Side-chain substitutions in a minibinder against RibD

The binding site on riboflavin biosynthesis protein RibD from Chloroflexota posed a problem of mixed chemistry. Nonpolar side chains lay among charged residues and exposed backbone groups, so a binder had to cover oily surface without stripping polar atoms of water and leaving them unpaired. Variants of a 68-residue minibinder were compared at this site. Nothing was measured in the laboratory: all structures and effects on binding were computed predictions.

Target sequence: MPSPPMQRALALAGQAGHVSPNPAVGCVIVKDGQVVGEGYYAGPGSPHAEVAALSKAGATARGATVYVTLEPCRHDVSSSTGQPRLSCSRALIDTGVGRVVCSMIDPDPRTSGQGKAALEAEGIEVEVGDGAEEASKLMEAYLKHRRTGLPFVIVKYAASLDGRIAAASGDSRWVSGPETLHWAHANRPLLDAIMVGASTVVIDDPQLTARPDGVLSEHQPLRVVVDSTGRISAEASVLKGDSKTLIATTHRSAAEWRRQIEASGAQVLVMPPADDGRVPLRRLLEELGRRGVLSLLVEGGGVLHGSFFDQRLVDKVTAVIAPMIVGAGAMAVDGAGAQRMAGAVHLRDITIGRLGDDILVTGYPVWPAGG

Starting binder sequence: MFFERFMLRIVIEAQESGNPSLKITLDKDGNKIYRFIRTAKSGTQYDVRVKKNKDTGLILEFEDRKRR

Computed backbone of the complex, before any changes:
């Protein structure tokens, strides 16, 4: 269990909305057994969690213990001006805090350990590890992107108990209940990007906007459509509105179609096709990572999900299972798949939820040897 | 995990606000179970249950069900 002050810091981190490219960080300052300051990083243009907490604590922070969910930064720049600004480690040093407890060291290879070292050089005690597992889970997209340059890929589907996302007729309304739909929309504002395949656009004509409680959120994720051959209409709903849309395609799509898509205001990314004639998914993820996409939610369909699993590109699975039997129709995951049961992808670190009558299972893929 | 951010927040809010419906129990393995009613901004109420691992504090199980 994290210490009570760190539990509070982790909860504060969870209040943040969209914070990319920065991590969701919380901070609590304790003196003489009392919380004297607290804060979280609210997003670009806002102070870091430590600075917000110090502002609340004022002079009482001298000699205090600071609980923070990530190693304080040694260097900082304003996101609005690009100029250096006071780093969190510098602010803590200048205030004269007595001790810093952080959940984890920042894994960014350019800066890792430098904040801890700067604090220790000034005689401030630094302890690491309190709440590390919970902090890692809250920041998993940031951590992957800083370690690899790639987005953290979440595959999400809602399926019947027998694994179907639509009936044989193509009818898909409604597999999941209202609590699940609420959860889906509550999470969309936190994402950097949402991805679907071309067939999902043709069949369902989704908007892919973030509408918690029916209202468009301030932050809208990048809408990514994978369309290897140019099948979507230039009139598709995903191309409309103020939210940005990126169409990933190949040279197999018609140039006139690409011009029509660009005329709608969407961006088209043209890639050489992979050996199977499709958009090369790993290269698409590399490009999204370079664009600053830390979190990517892949919302199907079954063929796109299958391709992500076949290529071992999935970091996390979120499966909603509805209490119904459809009997036939589109599968939730439809790829080459395992040839033998030993080749099946297992999930570790399982979380089980209930959303009304639906069952949510989350977990992290464990890739079989040899595949 | 994005879902954990929501669950983490609402458990702490229930504890700190002195939510009168909040009950905390232990399971057979010593994991903490939090049960309470939450009210969304819309006024809609939900029955909530969250189980946390006794050693790590990670969420093992959760339930969020709209009250009728």
């Amino acid at each position: 269990m994290p210490s009570p002050p760190m539990q509070r810091a982790l909860a504060l981190a969870g209040q943040a909305g969209h914070v990319s490219p920065n991590p969701a960080v919380g901070c609590v300052i304790v003196k003489d057994g009392q919380v004297v300051g607290e804060g979280y990083y609210a997003g670009p243009g806002s102070p870091h969690a430590e600075v917000a907490a110090l502002s609340k604590a004022g002079a009482t922070a001298r000699g205090a213990t600071v609980y923070v969910t990530l190693e304080p930064c040694r260097h900082d720049v304003s996101s609005s001006t690009g100029q250096p600004r006071l780093s969190c480690s510098r602010a803590l040093i200048d205030t004269g805090v007595g001790r810093v407890v952080c959940s984890m060291i920042d894994p960014d290879p350019r800066t890792s350990g430098q904040g801890k070292a700067a604090l220790e050089a000034e005689g401030i005690e630094v302890e690491v590890g309190d709440g590390a597992e919970e902090a890692s889970k809250l920041m998993e997209a940031y951590l992957k992107h800083r370690r690899t340059g790639l987005p953290f890929v979440i595959v999400k589907y809602a399926a019947s108990l027998d694994g179907r996302i639509a009936a044989a007729s193509g009818d898909s309304r409604w597999v999941s209940g209202p609590e699940t739909l609420h959860w889906a929309h509550a999470n969309r504002p936190l994402l950097d990007a949402i991805m679907v395949g071309a067939s999902t656009v043709v069949i369902d004509d989704p908007q892919l906007t973030a509408r918690p409680d029916g209202v468009l959120s301030e932050h809208q994720p990048l809408r990514v459509v994978v369309d290897s051959t140019g099948r979507i209409s230039a009139e598709a709903s995903v191309l409309k509105g103020d939210s940005k849309t990126l169409i990933a395609t190949t040279h197999r799509s018609a140039a006139e179609w690409r011009r029509q898509i660009e005329a709608s205001g969407a961006q088209v990314l043209v890639m050489p096709p992979a050996d199977d004639g499709r958009v090369p998914l790993r290269r698409l993820l590399e490009e999204l990572g370079r664009r600053g996409v830390l979190s990517l939610l892949v919302e199907g369909g079954g063929v796109l999900h299958g391709s992500f699993f076949d290529q071992r590109l999935v970091d996390k699975v979120t499966a909603v299972i509805a209490p119904m039997i459809v009997g036939a129709g589109a599968m939730a995951v439809d790829g080459a798949g395992a040839q033998r049961m030993a080749g099946a992808v297992h999930l570790r670190d399982i979380t089980i939820g209930r959303l009304g009558d639906d069952i949510l299972v989350t977990g992290y893929p464990v890739w079989p040897a040899g595949g | 995990m994005f879902f954990e951010r929501f669950m983490l927040r609402i458990v702490i809010e229930a504890q700190e606000s002195g939510n009168p419906s909040l009950k905390i129990t232990l399971d057979k393995d010593g994991n903490k179970i939090y049960r309470f009613i939450r009210t969304a901004k819309s006024g809609t109420q939900y029955d909530v249950r969250v189980k946390k691992n006794k050693d790590t504090g990670l969420i093992l199980e959760f339930e969020d069900r709209k009250r009728r």

In each round, substitutions were made in the best binder so far, called the incumbent, and the variant was compared with it.

1. Glu4Asp, in the binder's first helix, left predicted affinity about the same. Glutamate had formed a salt bridge with target Lys316, and aspartate did likewise despite being one methylene group shorter. The charge pair apparently tolerated either reach. The starting design remained the incumbent.

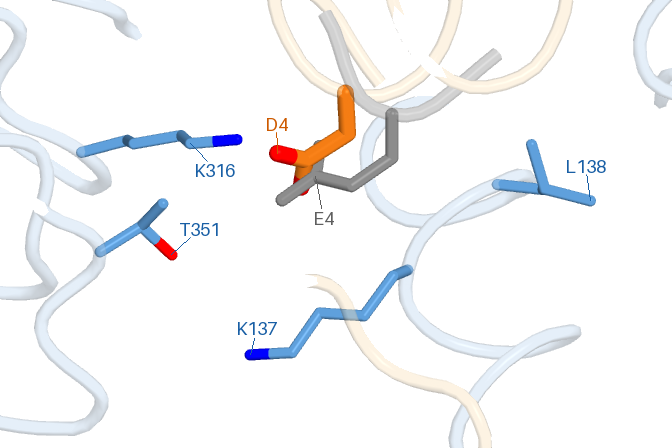
Glu4Asp, with the old side chain in gray, the new one in orange, and target Lys137, Leu138, Lys316 and Thr351 in blue. Only one of the repeated predictions is pictured each time, with dashes for its possible hydrogen bonds; the description keeps to bonds found in a majority of the models.

2. Arg9Gln + Glu63Asn + Lys66Asn scored below the incumbent and was dropped. On the binder's helix, Arg9 had rested against target Gln15, while Glu63 and Lys66 on its fourth strand had met target Arg354 and Glu179, respectively. The variant could not be placed reliably, so its contacts were unknown. Removing complementary charges may have mattered, but no single substitution could be blamed.

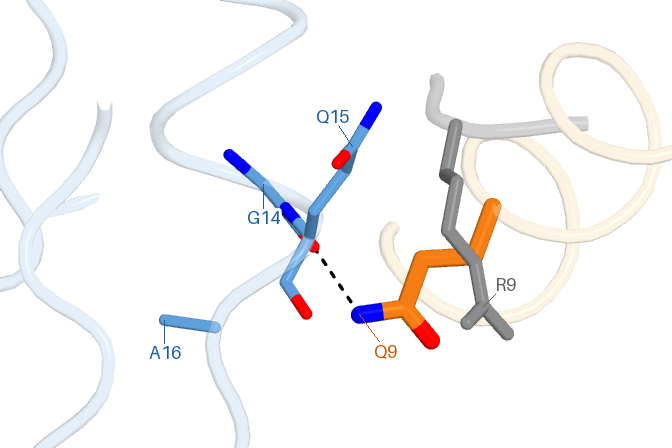
Arg9Gln, shown with target Gly14, Gln15 and Ala16.

3. With Arg5Ile in the helix, predicted affinity rose. Arginine had touched target Gly14, Leu138 and Leu190 and donated hydrogen bonds to the backbone of Ala16 and Gly17. Isoleucine kept only the contacts with Gly14 and Leu138, while nearby binder Phe3 gained target Ala184 and Leu355, and binder Phe6 gained Ala186. In this setting, arginine's hydrogen bonds may not have repaid the cost of immobilizing and partly dehydrating a long, charged side chain. Ile5 was carried forward.

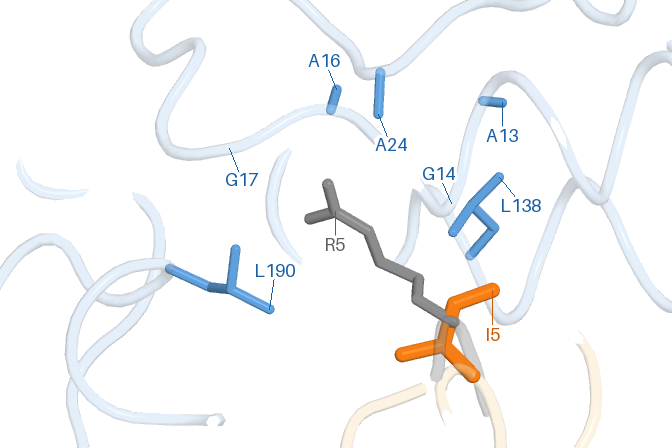
Arg5Ile among target residues including Gly14, Ala16, Gly17, Leu138 and Leu190.

4. Ile12Phe, farther along the helix, was expected to help binding. Isoleucine had reached only target Ala11, whereas phenylalanine also lay against Leu12 and Gln15. A small residue such as alanine leaves room on a helix surface, and the broad ring probably covered that space more fully. This variant became the incumbent.

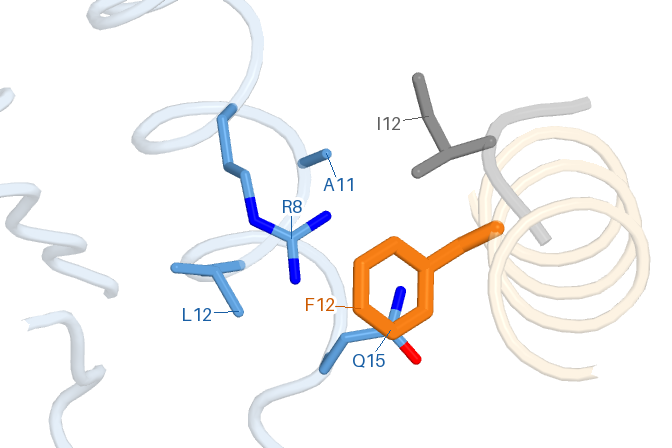
Ile12Phe beside target Arg8, Ala11, Leu12 and Gln15.

5. Predicted affinity fell sharply with Phe6Thr + Phe62Lys + Glu63Ser. Binder Phe6 had contacted target His182 and Trp183, binder Phe62 had covered target Thr351, Gly353, Leu355 and Leu360, and binder Glu63 had leaned on target Arg354. No trustworthy bound arrangement emerged for the variant. Losing aromatic rings and bringing a charge to a largely nonpolar patch were plausible causes, although their effects were not separated. The set was discarded.

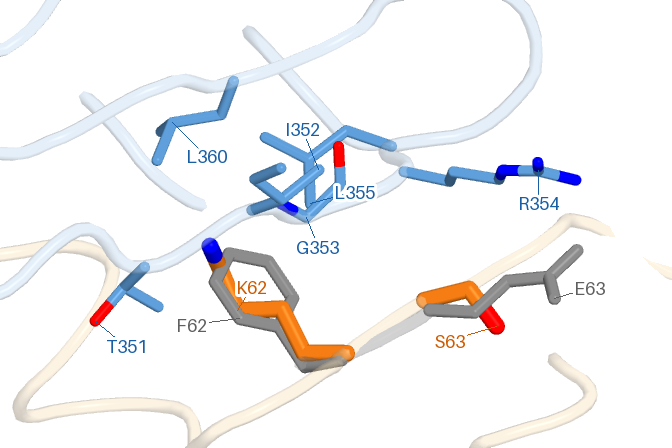
Phe62Lys and Glu63Ser, with the variant overlaid on the earlier design's pose, near target Thr351, Gly353, Arg354, Leu355 and Leu360.

6. Phe3Tyr scored far below the incumbent and was not kept. This helix phenylalanine had sat among target Lys156, Trp183, Asn187 and Thr318. Tyrosine instead touched Trp183 and Leu360, with a hydrogen bond from its backbone to Asn187, and binder Met1 lost its backbone hydrogen bond to target Lys137. Since tyrosine adds only a hydroxyl, the pocket probably lacked the room or a partner for that group.

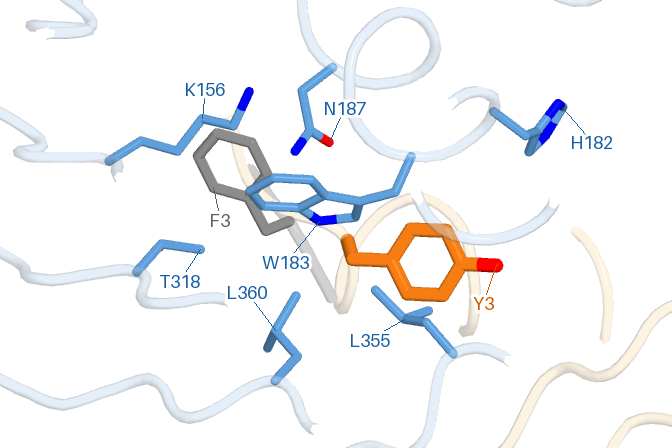
Phe3Tyr with target Lys156, Trp183, Asn187, Thr318 and Leu360.

7. Phe3Val, at the same position, was expected to hurt binding. Valine touched target Trp183 and Leu360 but gave up the ring's contacts with Lys156, Asn187 and Thr318. The backbone bond between binder Met1 and target Lys137 again disappeared. Taken with the tyrosine result, this suggested a pocket suited to a large nonpolar ring, which valine could not fill. Phe3 stayed.

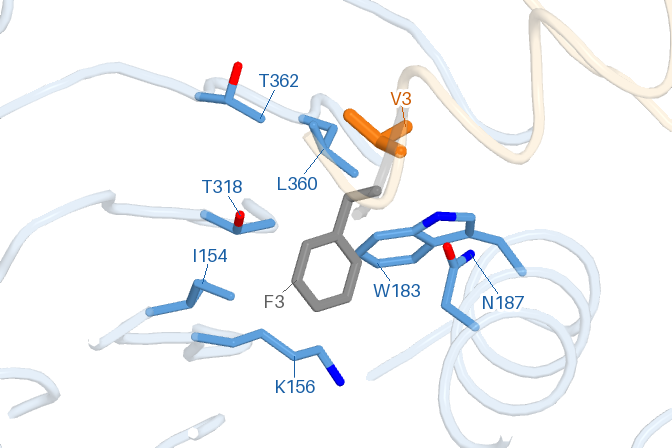
Phe3Val with target Ile154, Lys156, Trp183, Asn187, Thr318 and Leu360.

8. For Glu16Lys + Tyr46Phe + Asp64Val, predicted affinity fell. Reversing the charge at helix position 16 removed a salt bridge to target Arg8, and the lysine found no lasting partner. On the binder's third strand, Phe46 kept tyrosine's contact with target Glu179 and added His182. On the fourth, Val64 preserved the backbone hydrogen bonds to target Arg354 and Gly356 and added contacts with Glu179 and Leu355. The lost charge pair may have outweighed the extra packing, and none of the substitutions was retained.

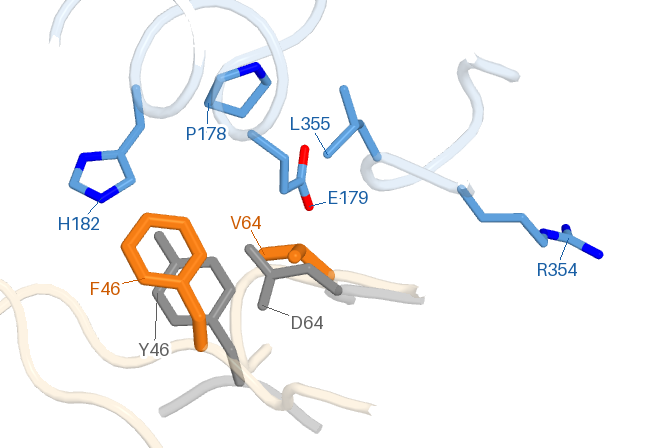
Asp64Val and Tyr46Phe near target Pro178, Glu179, His182, Arg354 and Leu355.

9. Phe2Ile + Lys54Leu + Asp64Leu scored above the incumbent and replaced it. At the start of the binder's helix, Ile2 held on to target Ile154 and Leu191 but relinquished Ala141, Leu190 and Ser295. In a binder loop, Leu54 settled against the target's Met1, which lysine had only grazed. Binder Leu64 kept its backbone pairing and gained contacts with target Glu179 and Leu355. Replacing an acid near Glu179 with a nonpolar group may have helped, but the credit belonged to the set as a whole.

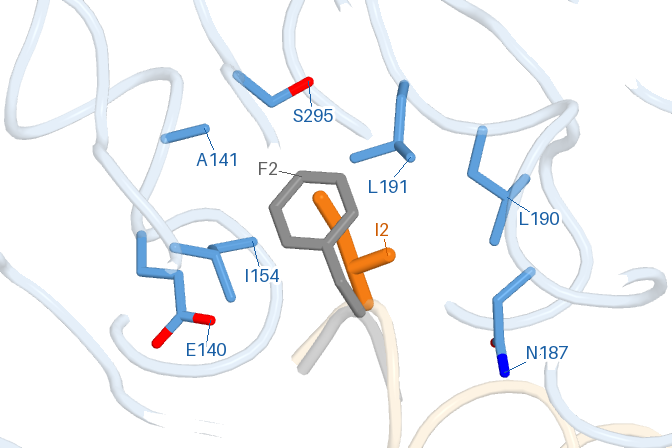
Phe2Ile among target Ala141, Ile154, Leu190, Leu191 and Ser295.

10. Ile5Arg, which restored the starting residue, made little difference to predicted affinity. Isoleucine had touched only target Gly14, whereas arginine contacted Gly14 and Leu190 and hydrogen-bonded to the backbone of Gly14 and Ala16. Isoleucine's advantage in round 3 thus seemed to depend on the rest of the binder, which had since changed, though the contacts did not reveal why. The incumbent kept Ile5.

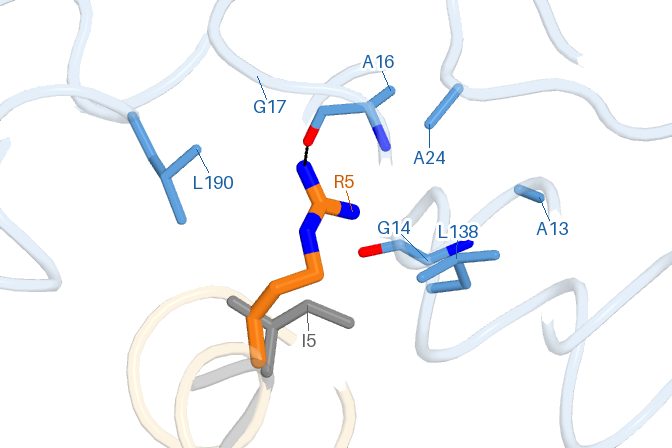
Ile5Arg with target Gly14, Ala16, Gly17, Leu138 and Leu190.

11. The loop substitutions Thr56Lys + Gly57Tyr + Ile59Ser were expected to hurt binding and were set aside. Binder Lys56 lost threonine's contact with target Glu133, although Tyr57 took it up and formed a hydrogen bond from its backbone to target Lys137. Binder Ile59 had both packed against target Thr351 and bonded to it through the backbone, while serine merely brushed that region. The loop may have become less well seated where it led into the fourth strand.

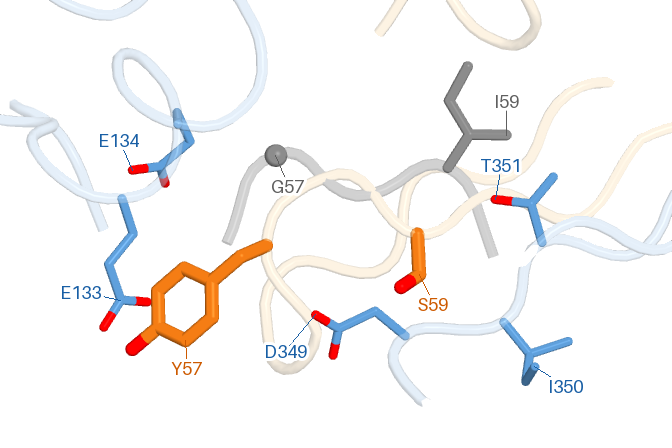
Ile59Ser and Gly57Tyr beside target Glu133, Glu134, Asp349, Ile350 and Thr351.

12. Arg9Asp + Leu60Ala + Glu63Asp brought a large fall in predicted affinity. Binder Arg9 had hydrogen-bonded to the backbone of target Gly14 and Ala16 and lain against Gln15 and Leu190, but aspartate managed only a hydrogen bond to Gln15. On the binder's fourth strand, Ala60 lost leucine's backbone pairing with target Ile352, while Asp63 still touched target Arg354. A carboxylate cannot donate hydrogen bonds to backbone carbonyls, and alanine favors strands less than leucine does, so either substitution could have contributed. The incumbent stood.

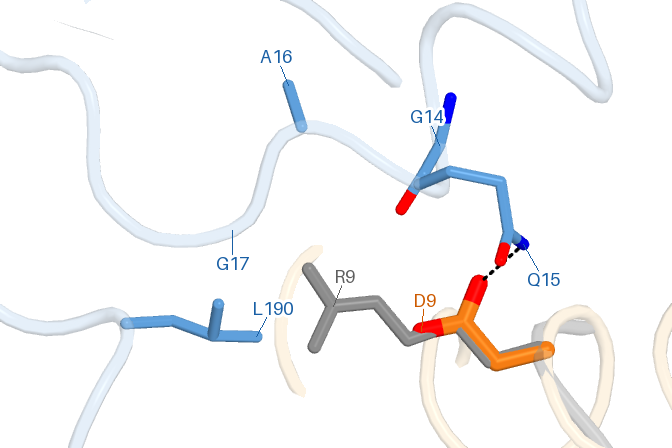
Arg9Asp with target Gly14, Gln15, Ala16, Gly17 and Leu190.

13. Ile2Tyr + Arg9Gln + Lys52Arg scored about level with the incumbent. Binder Tyr2 kept isoleucine's partners and spread onto target Glu140, Ala141, Phe152, Leu190 and Ser295. Binder Gln9 retained only the hydrogen bond to the backbone of target Gly14, and Arg52, on the third strand, preserved lysine's salt bridge with target Glu134. Gains at position 2 might have offset losses at position 9, or each might have mattered little. The set was not adopted.

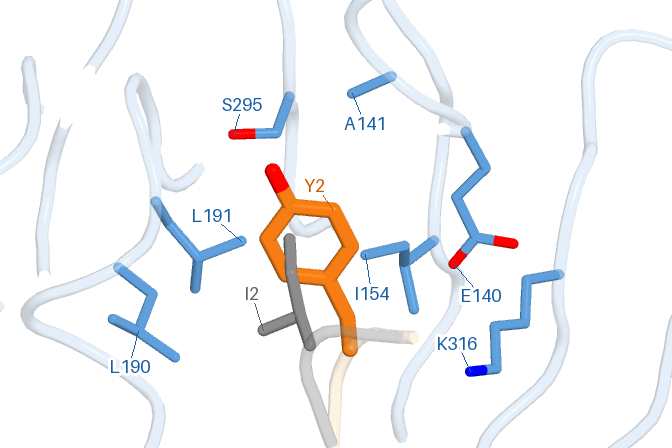
Ile2Tyr among target Glu140, Ala141, Ile154, Leu190, Leu191, Ser295 and Lys316.

14. With Leu58Phe, predicted affinity was essentially unchanged. This loop leucine had touched target Asp349, whereas phenylalanine lay against Glu133 and Lys137, and binder Ile59 lost its packing with target Thr351. The larger ring appeared to exchange one polar surface for another without net benefit, and Leu58 remained.

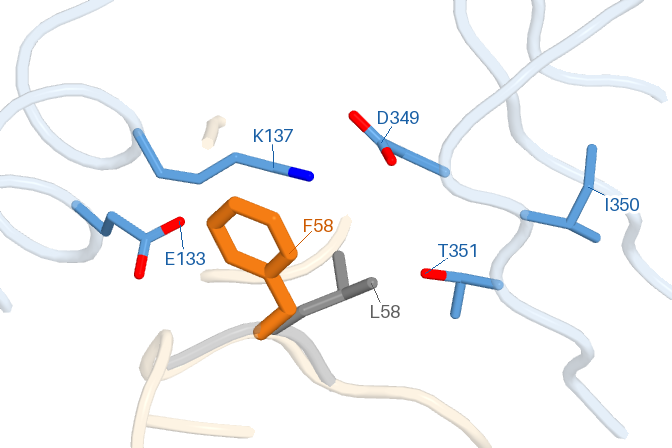
Leu58Phe near target Glu133, Lys137, Asp349, Ile350 and Thr351.

The best design overall was the incumbent from round 9. It carried Phe2Ile + Arg5Ile + Ile12Phe + Lys54Leu + Asp64Leu, and its predicted affinity was far above that of the start, with a confidently modelled interface.

Final binder sequence: MIFEIFMLRIVFEAQESGNPSLKITLDKDGNKIYRFIRTAKSGTQYDVRVKKNLDTGLILEFELRKRR

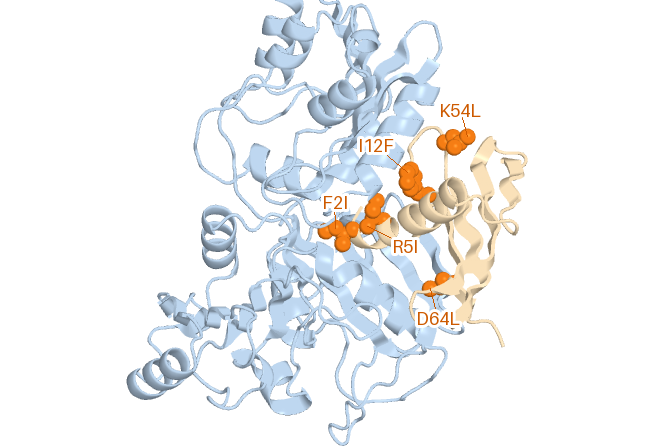
The whole final complex, with the target in pale blue, the binder in pale orange, and side chains that differ from the start as orange spheres.

The predictions favored a binder that met RibD with both a helix and a paired strand. On the helix, they favored phenylalanine at position 3, beside target Lys156, Trp183 and Asn187, and at position 12, over target Ala11, Leu12 and Gln15. Binder position 2 accommodated isoleucine or an aromatic ring against target Ile154 and Leu191, and position 4 accepted either acid opposite target Lys316. Isoleucine at position 5 matched or surpassed arginine, depending on the background.

Support for the other positions came only from combined substitutions. The favored binder kept Phe6 near target His182, the hydrogen-bond donor Arg9 by the backbone of target Gly14, and Glu16 opposite target Arg8. Its Leu60, Phe62 and Leu64 paired through their backbones with target Ile352 to Gly356, the latter two also covering Leu355, and its preceding loop carried nonpolar Leu54 and Ile59. The predictions argued against tyrosine or valine at binder position 3, and against sets that reversed the charge at 9 or 16, removed the rings at 6 and 62, shrank 59 or 60, or neutralized 9, 63 and 66 together.